The target is a Barstar (barnase inhibitor) domain-containing protein from Pseudomonadota.

Target sequence: MSDLCRRLQNVQEAGVYRLNCPLADLRESAAECGFAMFEADIAAASGKGEVLAELARAIAAPDWFGHNWDALADTLGDLSWRPAPGYVLLLHGESSGEPRLDNVLDATVSFWELQHKAFWVFFA

Starting binder sequence: SLSPEAREVVRRFEELLARARAGELSREEARRRFEALYEELARVHSGPYFYRRDPETGFYPPVVYLQ

In silico complex, binder last:
């Protein structure tokens, strides 16, 4: 078991991070742990609507997704269509300029911690 | 396994984060100081590390892991 896989399994360490390791290592470790991994590219997104669209696509959001920040929080706190022992959300780009995204991500981590599952967010 | 230089930079991150949490710095001043420390850590440390978001302040202090 890789050191990164051991870290991913530690619910107390789960959180929002800026990634500083090779993406291949993250992908391999998530697979080793059996974690569901979602990847969204928001680097070219030019506002709320494009960020929400990329995230909805990445998590295969159900038809009831309402394309707003509150709906995103509800959707990330559900994930019943993708059951897993833990989750990794990899975001290509930066969160700057979208403080509502940061709040949703922080709330999502806290929600899953209460469910005893690690929800990791990496900005790459 | 941190060099003395890298340990000092990490200590300064911890101090800066505590001041930001205590409201002792404007957000712009805290951001500027964090940016300077990010640059310093990159210069003095080549090993793996991550930056974990502190939800209270929104800043990303380092978490340095052994290989």
């Amino acid at each position: 078991m890789s050191d990164l896989c051991r870290r991913l399994q530690n619910v107390q360490e789960a959180g929002v991070y800026r990634l500083n390791c090779p993406l291949a290592d993250l992908r391999e470790s998530a697979a080793e742990c059996g974690f569901a991994m979602f990847e969204a590219d928001i680097a070219a997104a030019s506002g709320k609507g494009e960020v929400l669209a990329e995230l909805a696509r990445a998590i295969a959001a159900p038809d009831w997704f309402g394309h707003n920040w509150d709906a995103l929080a509800d959707t990330l706190g559900d994930l019943s269509w993708r059951p897993a022992p833990g989750y990794v959300l990899l975001l290509h780009g930066e969160s700057s300029g979208e403080p509502r995204l940061d709040n949703v991500l922080d709330a999502t981590v806290s929600f899953w911690e209460l469910q005893h599952k690690a929800f990791w967010v990496f900005f790459a | 396994s941190l060099s003395p230089e890298a340990r000092e930079v990490v200590r300064r991150f911890e101090e800066l984060l505590a001041r930001a949490r205590a409201g002792e710095l404007s957000r712009e001043e805290a951001r500027r100081r964090f940016e300077a420390l990010y640059e310093e850590l990159a210069r003095v440390h080549s090993g793996p590390y991550f930056y974990r978001r502190d939800p209270e302040t929104g800043f990303y202090p380092p978490v340095v892991y052994l290989q």

All structures and outcomes here are computed predictions, not laboratory measurements.

## Mutant 1: Y49F

The starting binder is our first reference. Its Y49, on the first strand, rests against target N20 and makes a backbone hydrogen bond to it. Introducing Y49F keeps the predicted affinity for the target. F49 retains the hydrogen bond but not the packing, while binder Y65 gains a hydrogen bond to target E13. The hydroxyl at position 49 appears dispensable.

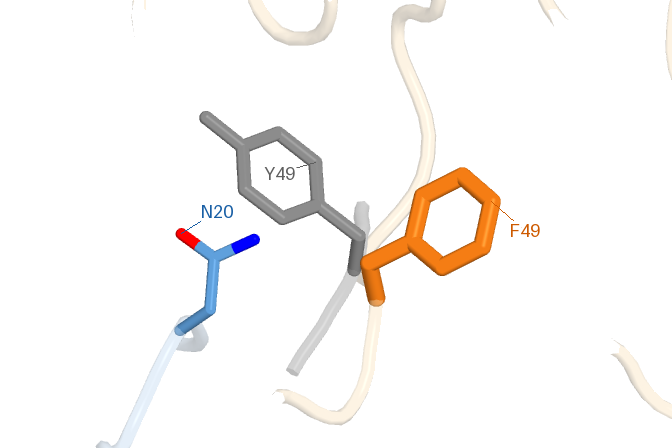
Y49F beside target N20, with the old side chain in gray, the new one in orange and the target in blue. In every panel, a dashed line is a polar contact in that particular model; the text follows the consensus of the predictions, so the two can differ.

## Mutant 2: Y60Q

Binder Y60 reaches from a loop to lie across the target strand residues V16, Y17 and R18. Following Y60Q, the complex shows impaired binding in the model. The mutant cannot be placed reliably on the target, so its contacts are unknown. A flexible, polar glutamine probably cannot stand in for a broad ring.

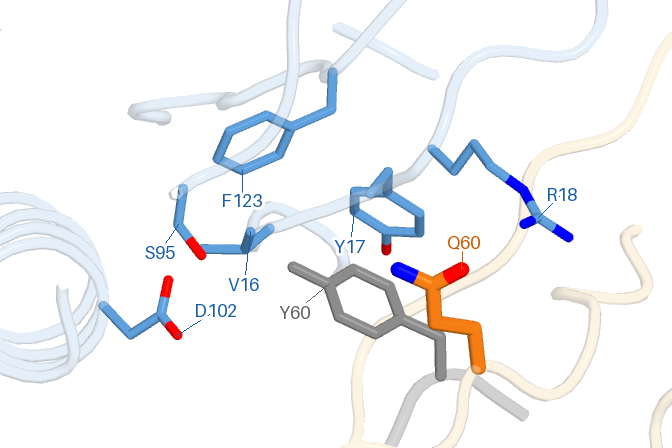
Y60Q, with target V16, Y17, R18 and their neighbors.

## Mutant 3: Y60V

Valine now replaces the same tyrosine over target V16, Y17 and R18. Predicted binding, given Y60V, drops. Again no dependable arrangement emerges. Valine is nonpolar but short, which suggests that hydrophobic character alone is not enough here.

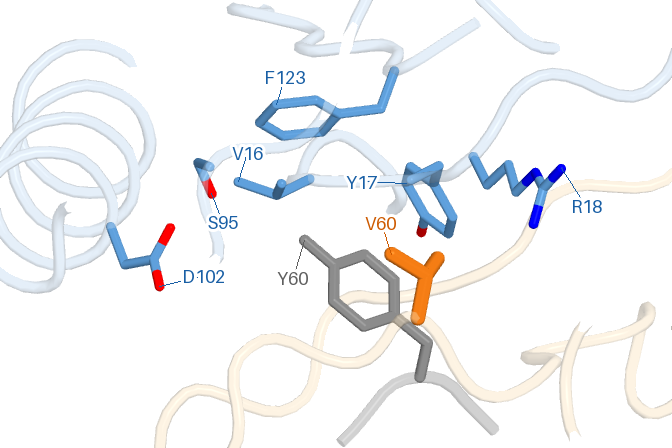
Y60V, with the target surface around V16, Y17 and R18.

## Mutant 4: R53K

Binder loop residue R53 pairs its backbone with target V16, packs against V16 and D102, and forms salt bridges with D102 and D106. Introducing R53K preserves the computed affinity. Lysine keeps the V16 contacts and the D106 bridge but lets go of D102.

Elsewhere, binder E35 gains a salt bridge with target R18, binder P48 a backbone hydrogen bond to target N20, and binder Y49 a backbone pairing with N20. Binder R52 loses its hydrogen bond to target A14. These gains and losses may cancel.

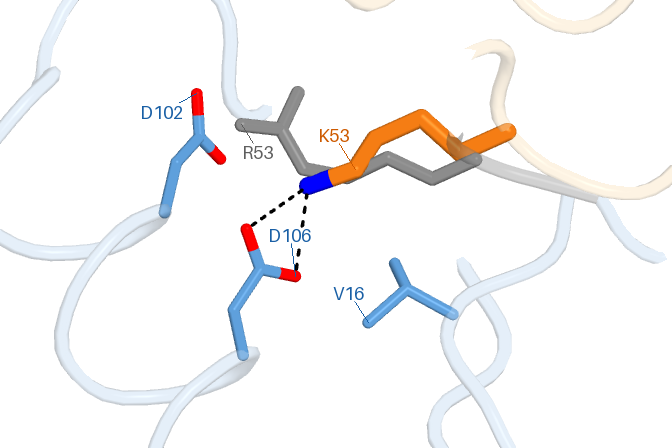
R53K, with target V16, D102 and D106.

## Mutant 5: Y65Q

On the binder's second strand, Y65 leans on target R7 and hydrogen bonds to it. Following Y65Q, modelled binding is unchanged. Glutamine still touches R7, without the hydrogen bond, and binder E35 picks up a salt bridge with target R18. Either the lost bond matters little or the bridge offsets it.

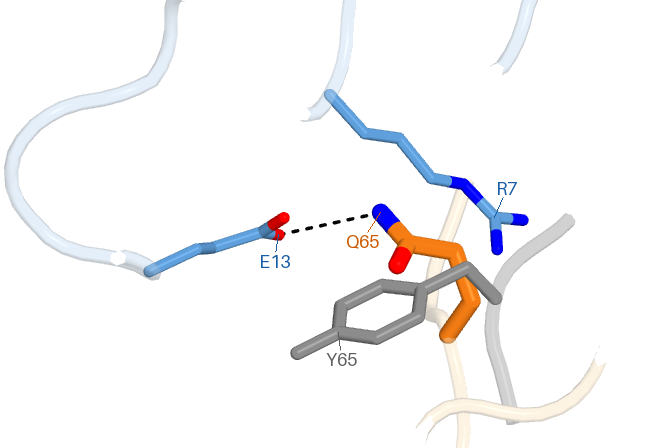
Y65Q near target R7 and E13, with the old binder laid onto the new pose.

## Mutant 6: Y60F

This replacement removes only the hydroxyl from the binder ring covering target V16, Y17 and R18. Predicted binding to the target, given Y60F, rises. F60 keeps all three contacts and adds target F123. A likely reason is that the plain ring settles more easily among nonpolar side chains, with no hydroxyl to accommodate. This mutant becomes the reference, and F60 is carried forward.

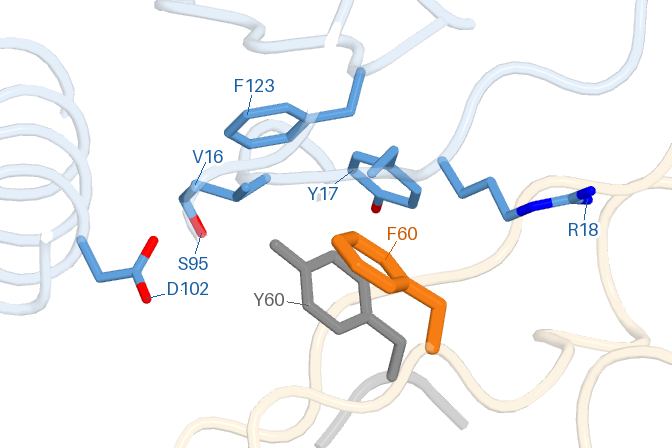
Y60F, with target residues including V16, Y17, R18 and F123.

## Mutant 7: L66D

L66 sits in a loop near the binder's C terminus and has no lasting contact with the target. Introducing L66D leaves the expected affinity about where it was. The aspartate forms a salt bridge with target R7, but such a pair may gain little when water competes for both charges. The reference keeps L66.

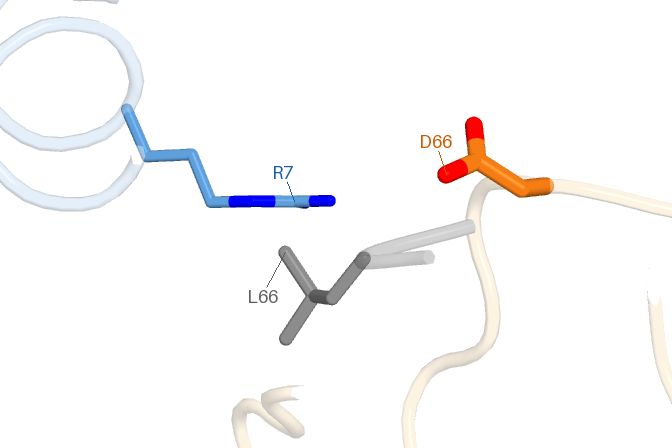
L66D near target R7, with the old binder superimposed on the new pose.

## Mutant 8: L66W

The same binder leucine, which has no regular partner on the target, becomes a bulky tryptophan. Following L66W, the complex shows unchanged binding in the prediction. W66 finds no stable contact either, so its extra surface apparently goes unused.

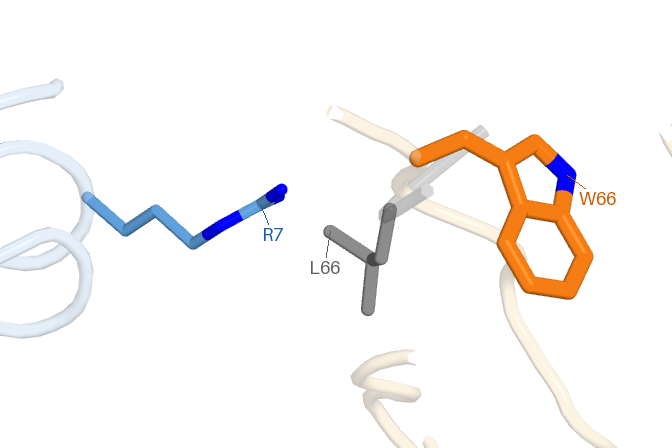
L66W and target R7, with the old binder aligned to the new pose.

## Mutant 9: F60L

In the reference, binder F60 lies against target V16, Y17, R18 and F123. Computed binding, given F60L, drops sharply. The binder no longer has a well-defined position on the target. Leucine is hydrophobic, but its branched shape probably cannot reproduce the flat face of a ring.

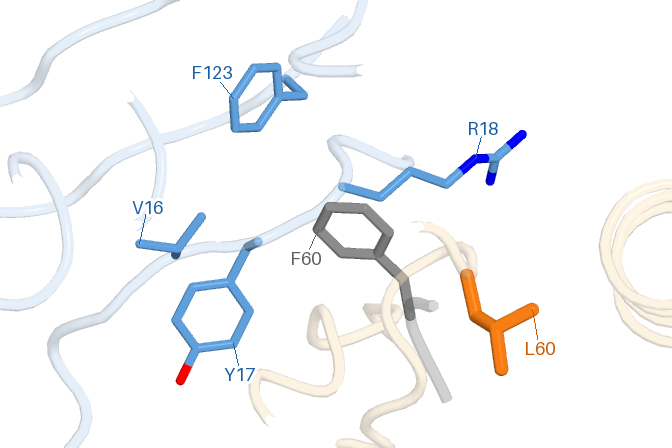
F60L laid onto the earlier design's pose, with target V16, Y17, R18 and F123.

## Mutant 10: F60M

Methionine takes the place of the binder ring that touches target V16, Y17, R18 and F123. Introducing F60M greatly lowers the predicted affinity. There is no trustworthy structure from which to read new contacts. Taken with glutamine, valine and leucine, this result suggests that the site calls for an aromatic ring, and that a long, adaptable nonpolar chain is no substitute.

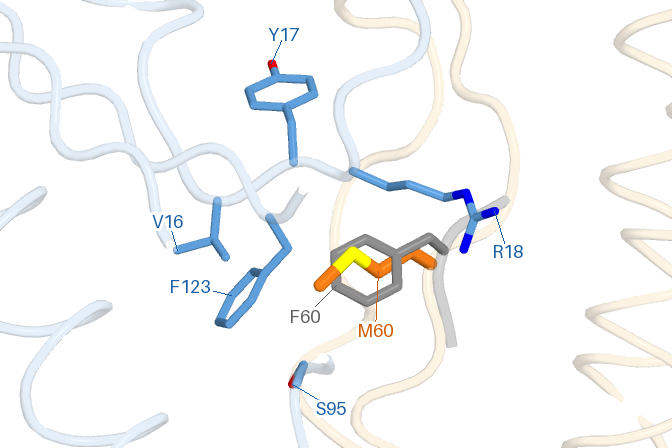
F60M, with target V16, Y17, R18, S95 and F123.

## Mutant 11: P48S

Binder P48, in the loop just before the first strand, only grazes target N20. Following P48S, modelled binding holds steady. Serine makes no persistent contact, while binder Y49 settles against target N20 and binder Y51 against target R18. The rigidity of proline does not seem essential here.

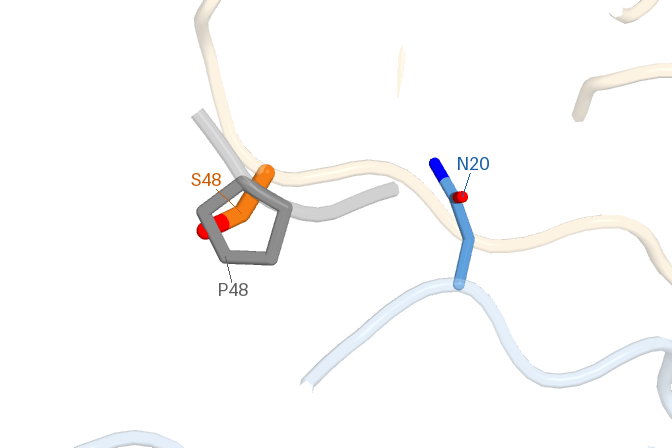
P48S beside target N20.

## Mutant 12: R52Y

R52, on the binder's first strand, hydrogen bonds to the backbone of target A14 and lies against target Y17. Predicted binding, given R52Y, falls steeply. The mutant's placement on the target is uncertain. Arginine offers hydrogen bond donors at the end of a long, flexible chain, and a stiff tyrosine probably cannot reach the target backbone in the same way.

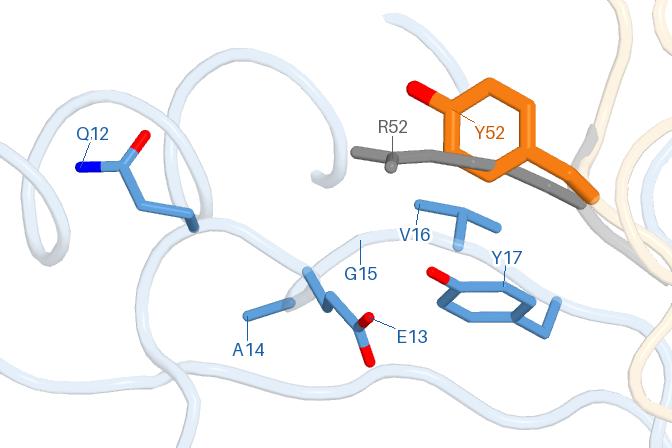
R52Y, with the target segment from Q12 to Y17.

## Mutant 13: P48L

Leucine replaces the binder proline that brushes target N20. Introducing P48L lowers the computed affinity. Yet L48 makes a backbone hydrogen bond to N20, and other contacts appear: binder Y51 packs against target R18, binder R52 hydrogen bonds to target Y17, and binder R53 forms a salt bridge with target D102. These contacts do not explain the decline.

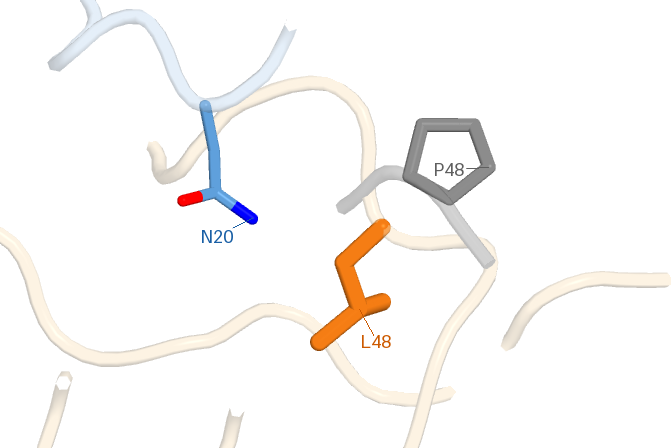
P48L beside target N20.

## Mutant 14: Y38K

From the binder's second helix, Y38 rests on target R18. Following Y38K, the complex is predicted to bind less well. Lysine has no consistent target contact, although binder F50 gains one with target C21. Lost packing is a plausible cause, and a positive charge near R18 may add repulsion.

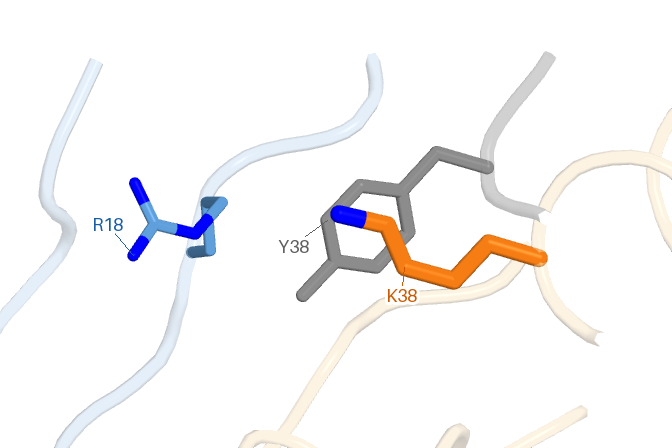
Y38K, with target R18.

## Mutant 15: L66A

This replacement trims binder L66, which does not steadily touch the target, to a methyl group. Expected binding, given L66A, stays level. Alanine also stays out of the interface, and binder F50 loses its contact with target L4. With acidic, bulky and small side chains all tolerated, position 66 seems to contribute little.

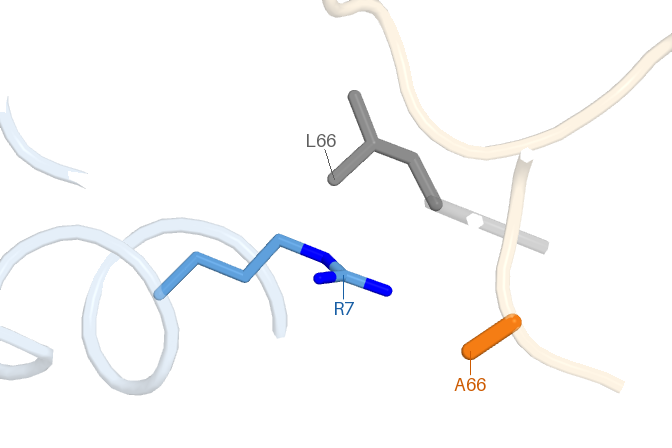
L66A and target R7, with the old binder overlaid on the new pose.

## Mutant 16: Y49I

In the reference, binder Y49 meets the target through a backbone hydrogen bond to N20. Introducing Y49I greatly raises the predicted affinity. I49 pairs backbone to backbone with N20, and its neighbors P48 and F50 gain packing against target C21 and L19, respectively. Binder Y51 loses its contact with N20, and binder E35 comes close to the like-charged target E94.

Isoleucine is β-branched and favors an extended backbone, so it may help the two strands align in a way that phenylalanine does not. The backbone pairing alone is unlikely to be the whole reason, since it also appears with R53K. This mutant, carrying I49 and F60, becomes the reference.

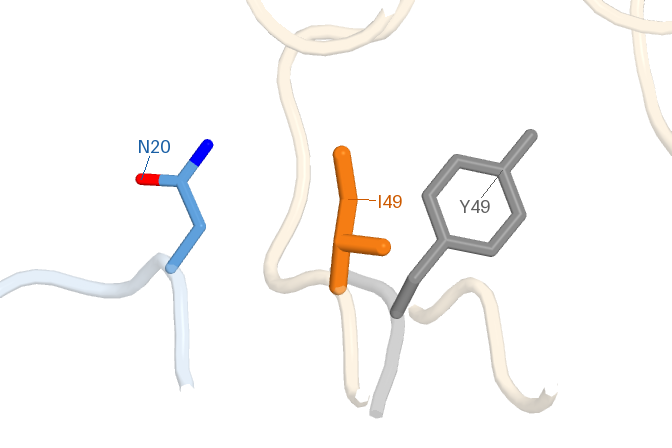
Y49I beside target N20.

## Mutant 17: F50I

Binder F50, on the first strand, nestles among target L4, R7, Y17, L19, W120 and F122. Modelled binding, given F50I, drops sharply. No convincing bound arrangement is found. Isoleucine suits a strand, but it probably lacks the reach and flat surface to fill this largely aromatic and nonpolar site.

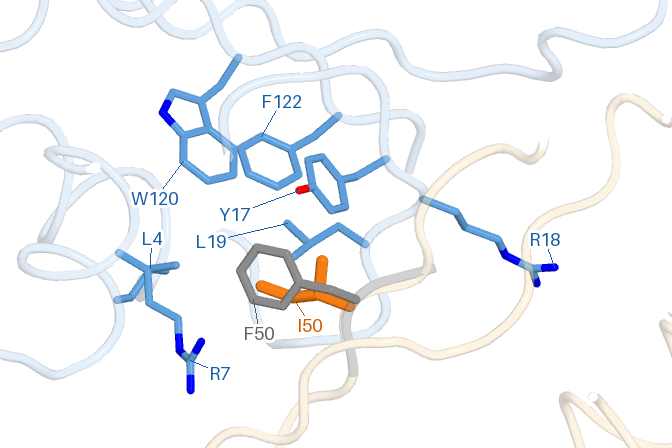
F50I, with target L4, R7, Y17, R18, L19, W120 and F122.

## What the predictions favor

The best design of the series is mutant 16, which combines Y49I and Y60F. Its interface is modelled with confidence, and its predicted binding is far better than that of the starting binder.

Final binder sequence: SLSPEAREVVRRFEELLARARAGELSREEARRRFEALYEELARVHSGPIFYRRDPETGFFPPVVYLQ

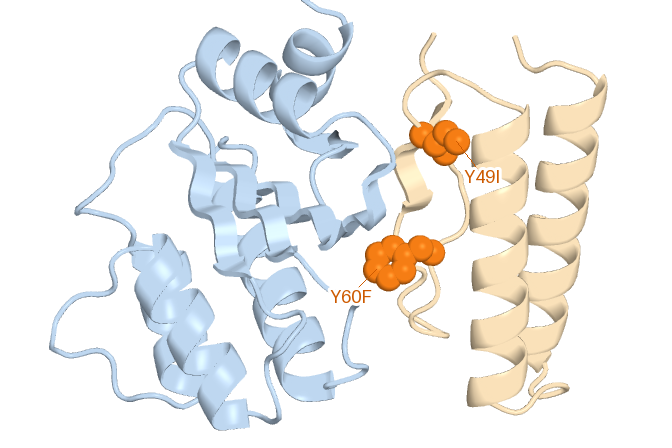
The whole final complex, with the target in pale blue, the binder in pale orange and the side chains that differ from the start as orange spheres.

The predictions favor a binder whose residues 49 to 53 run alongside the target strand, with I49, Y51 and R53 pairing their backbones with target N20, R18 and V16. At position 49 they prefer isoleucine to either aromatic residue tried, probably for its effect on the backbone.

They also favor phenylalanine at binder positions 50 and 60, the first against the target patch around Y17, W120 and F122, the second over V16, Y17, R18 and F123. Binder position 52 is best left as arginine, reaching target A14 and Y17, and position 38 as tyrosine, against target R18. At position 53, facing the target's acidic D102 and D106, either arginine or lysine serves. Positions 65 and 66 tolerate the replacements tried, with no predicted gain.

The replacements to avoid, by these predictions, are nonaromatic side chains at binder position 60, isoleucine at 50, tyrosine at 52, lysine at 38 and leucine at 48.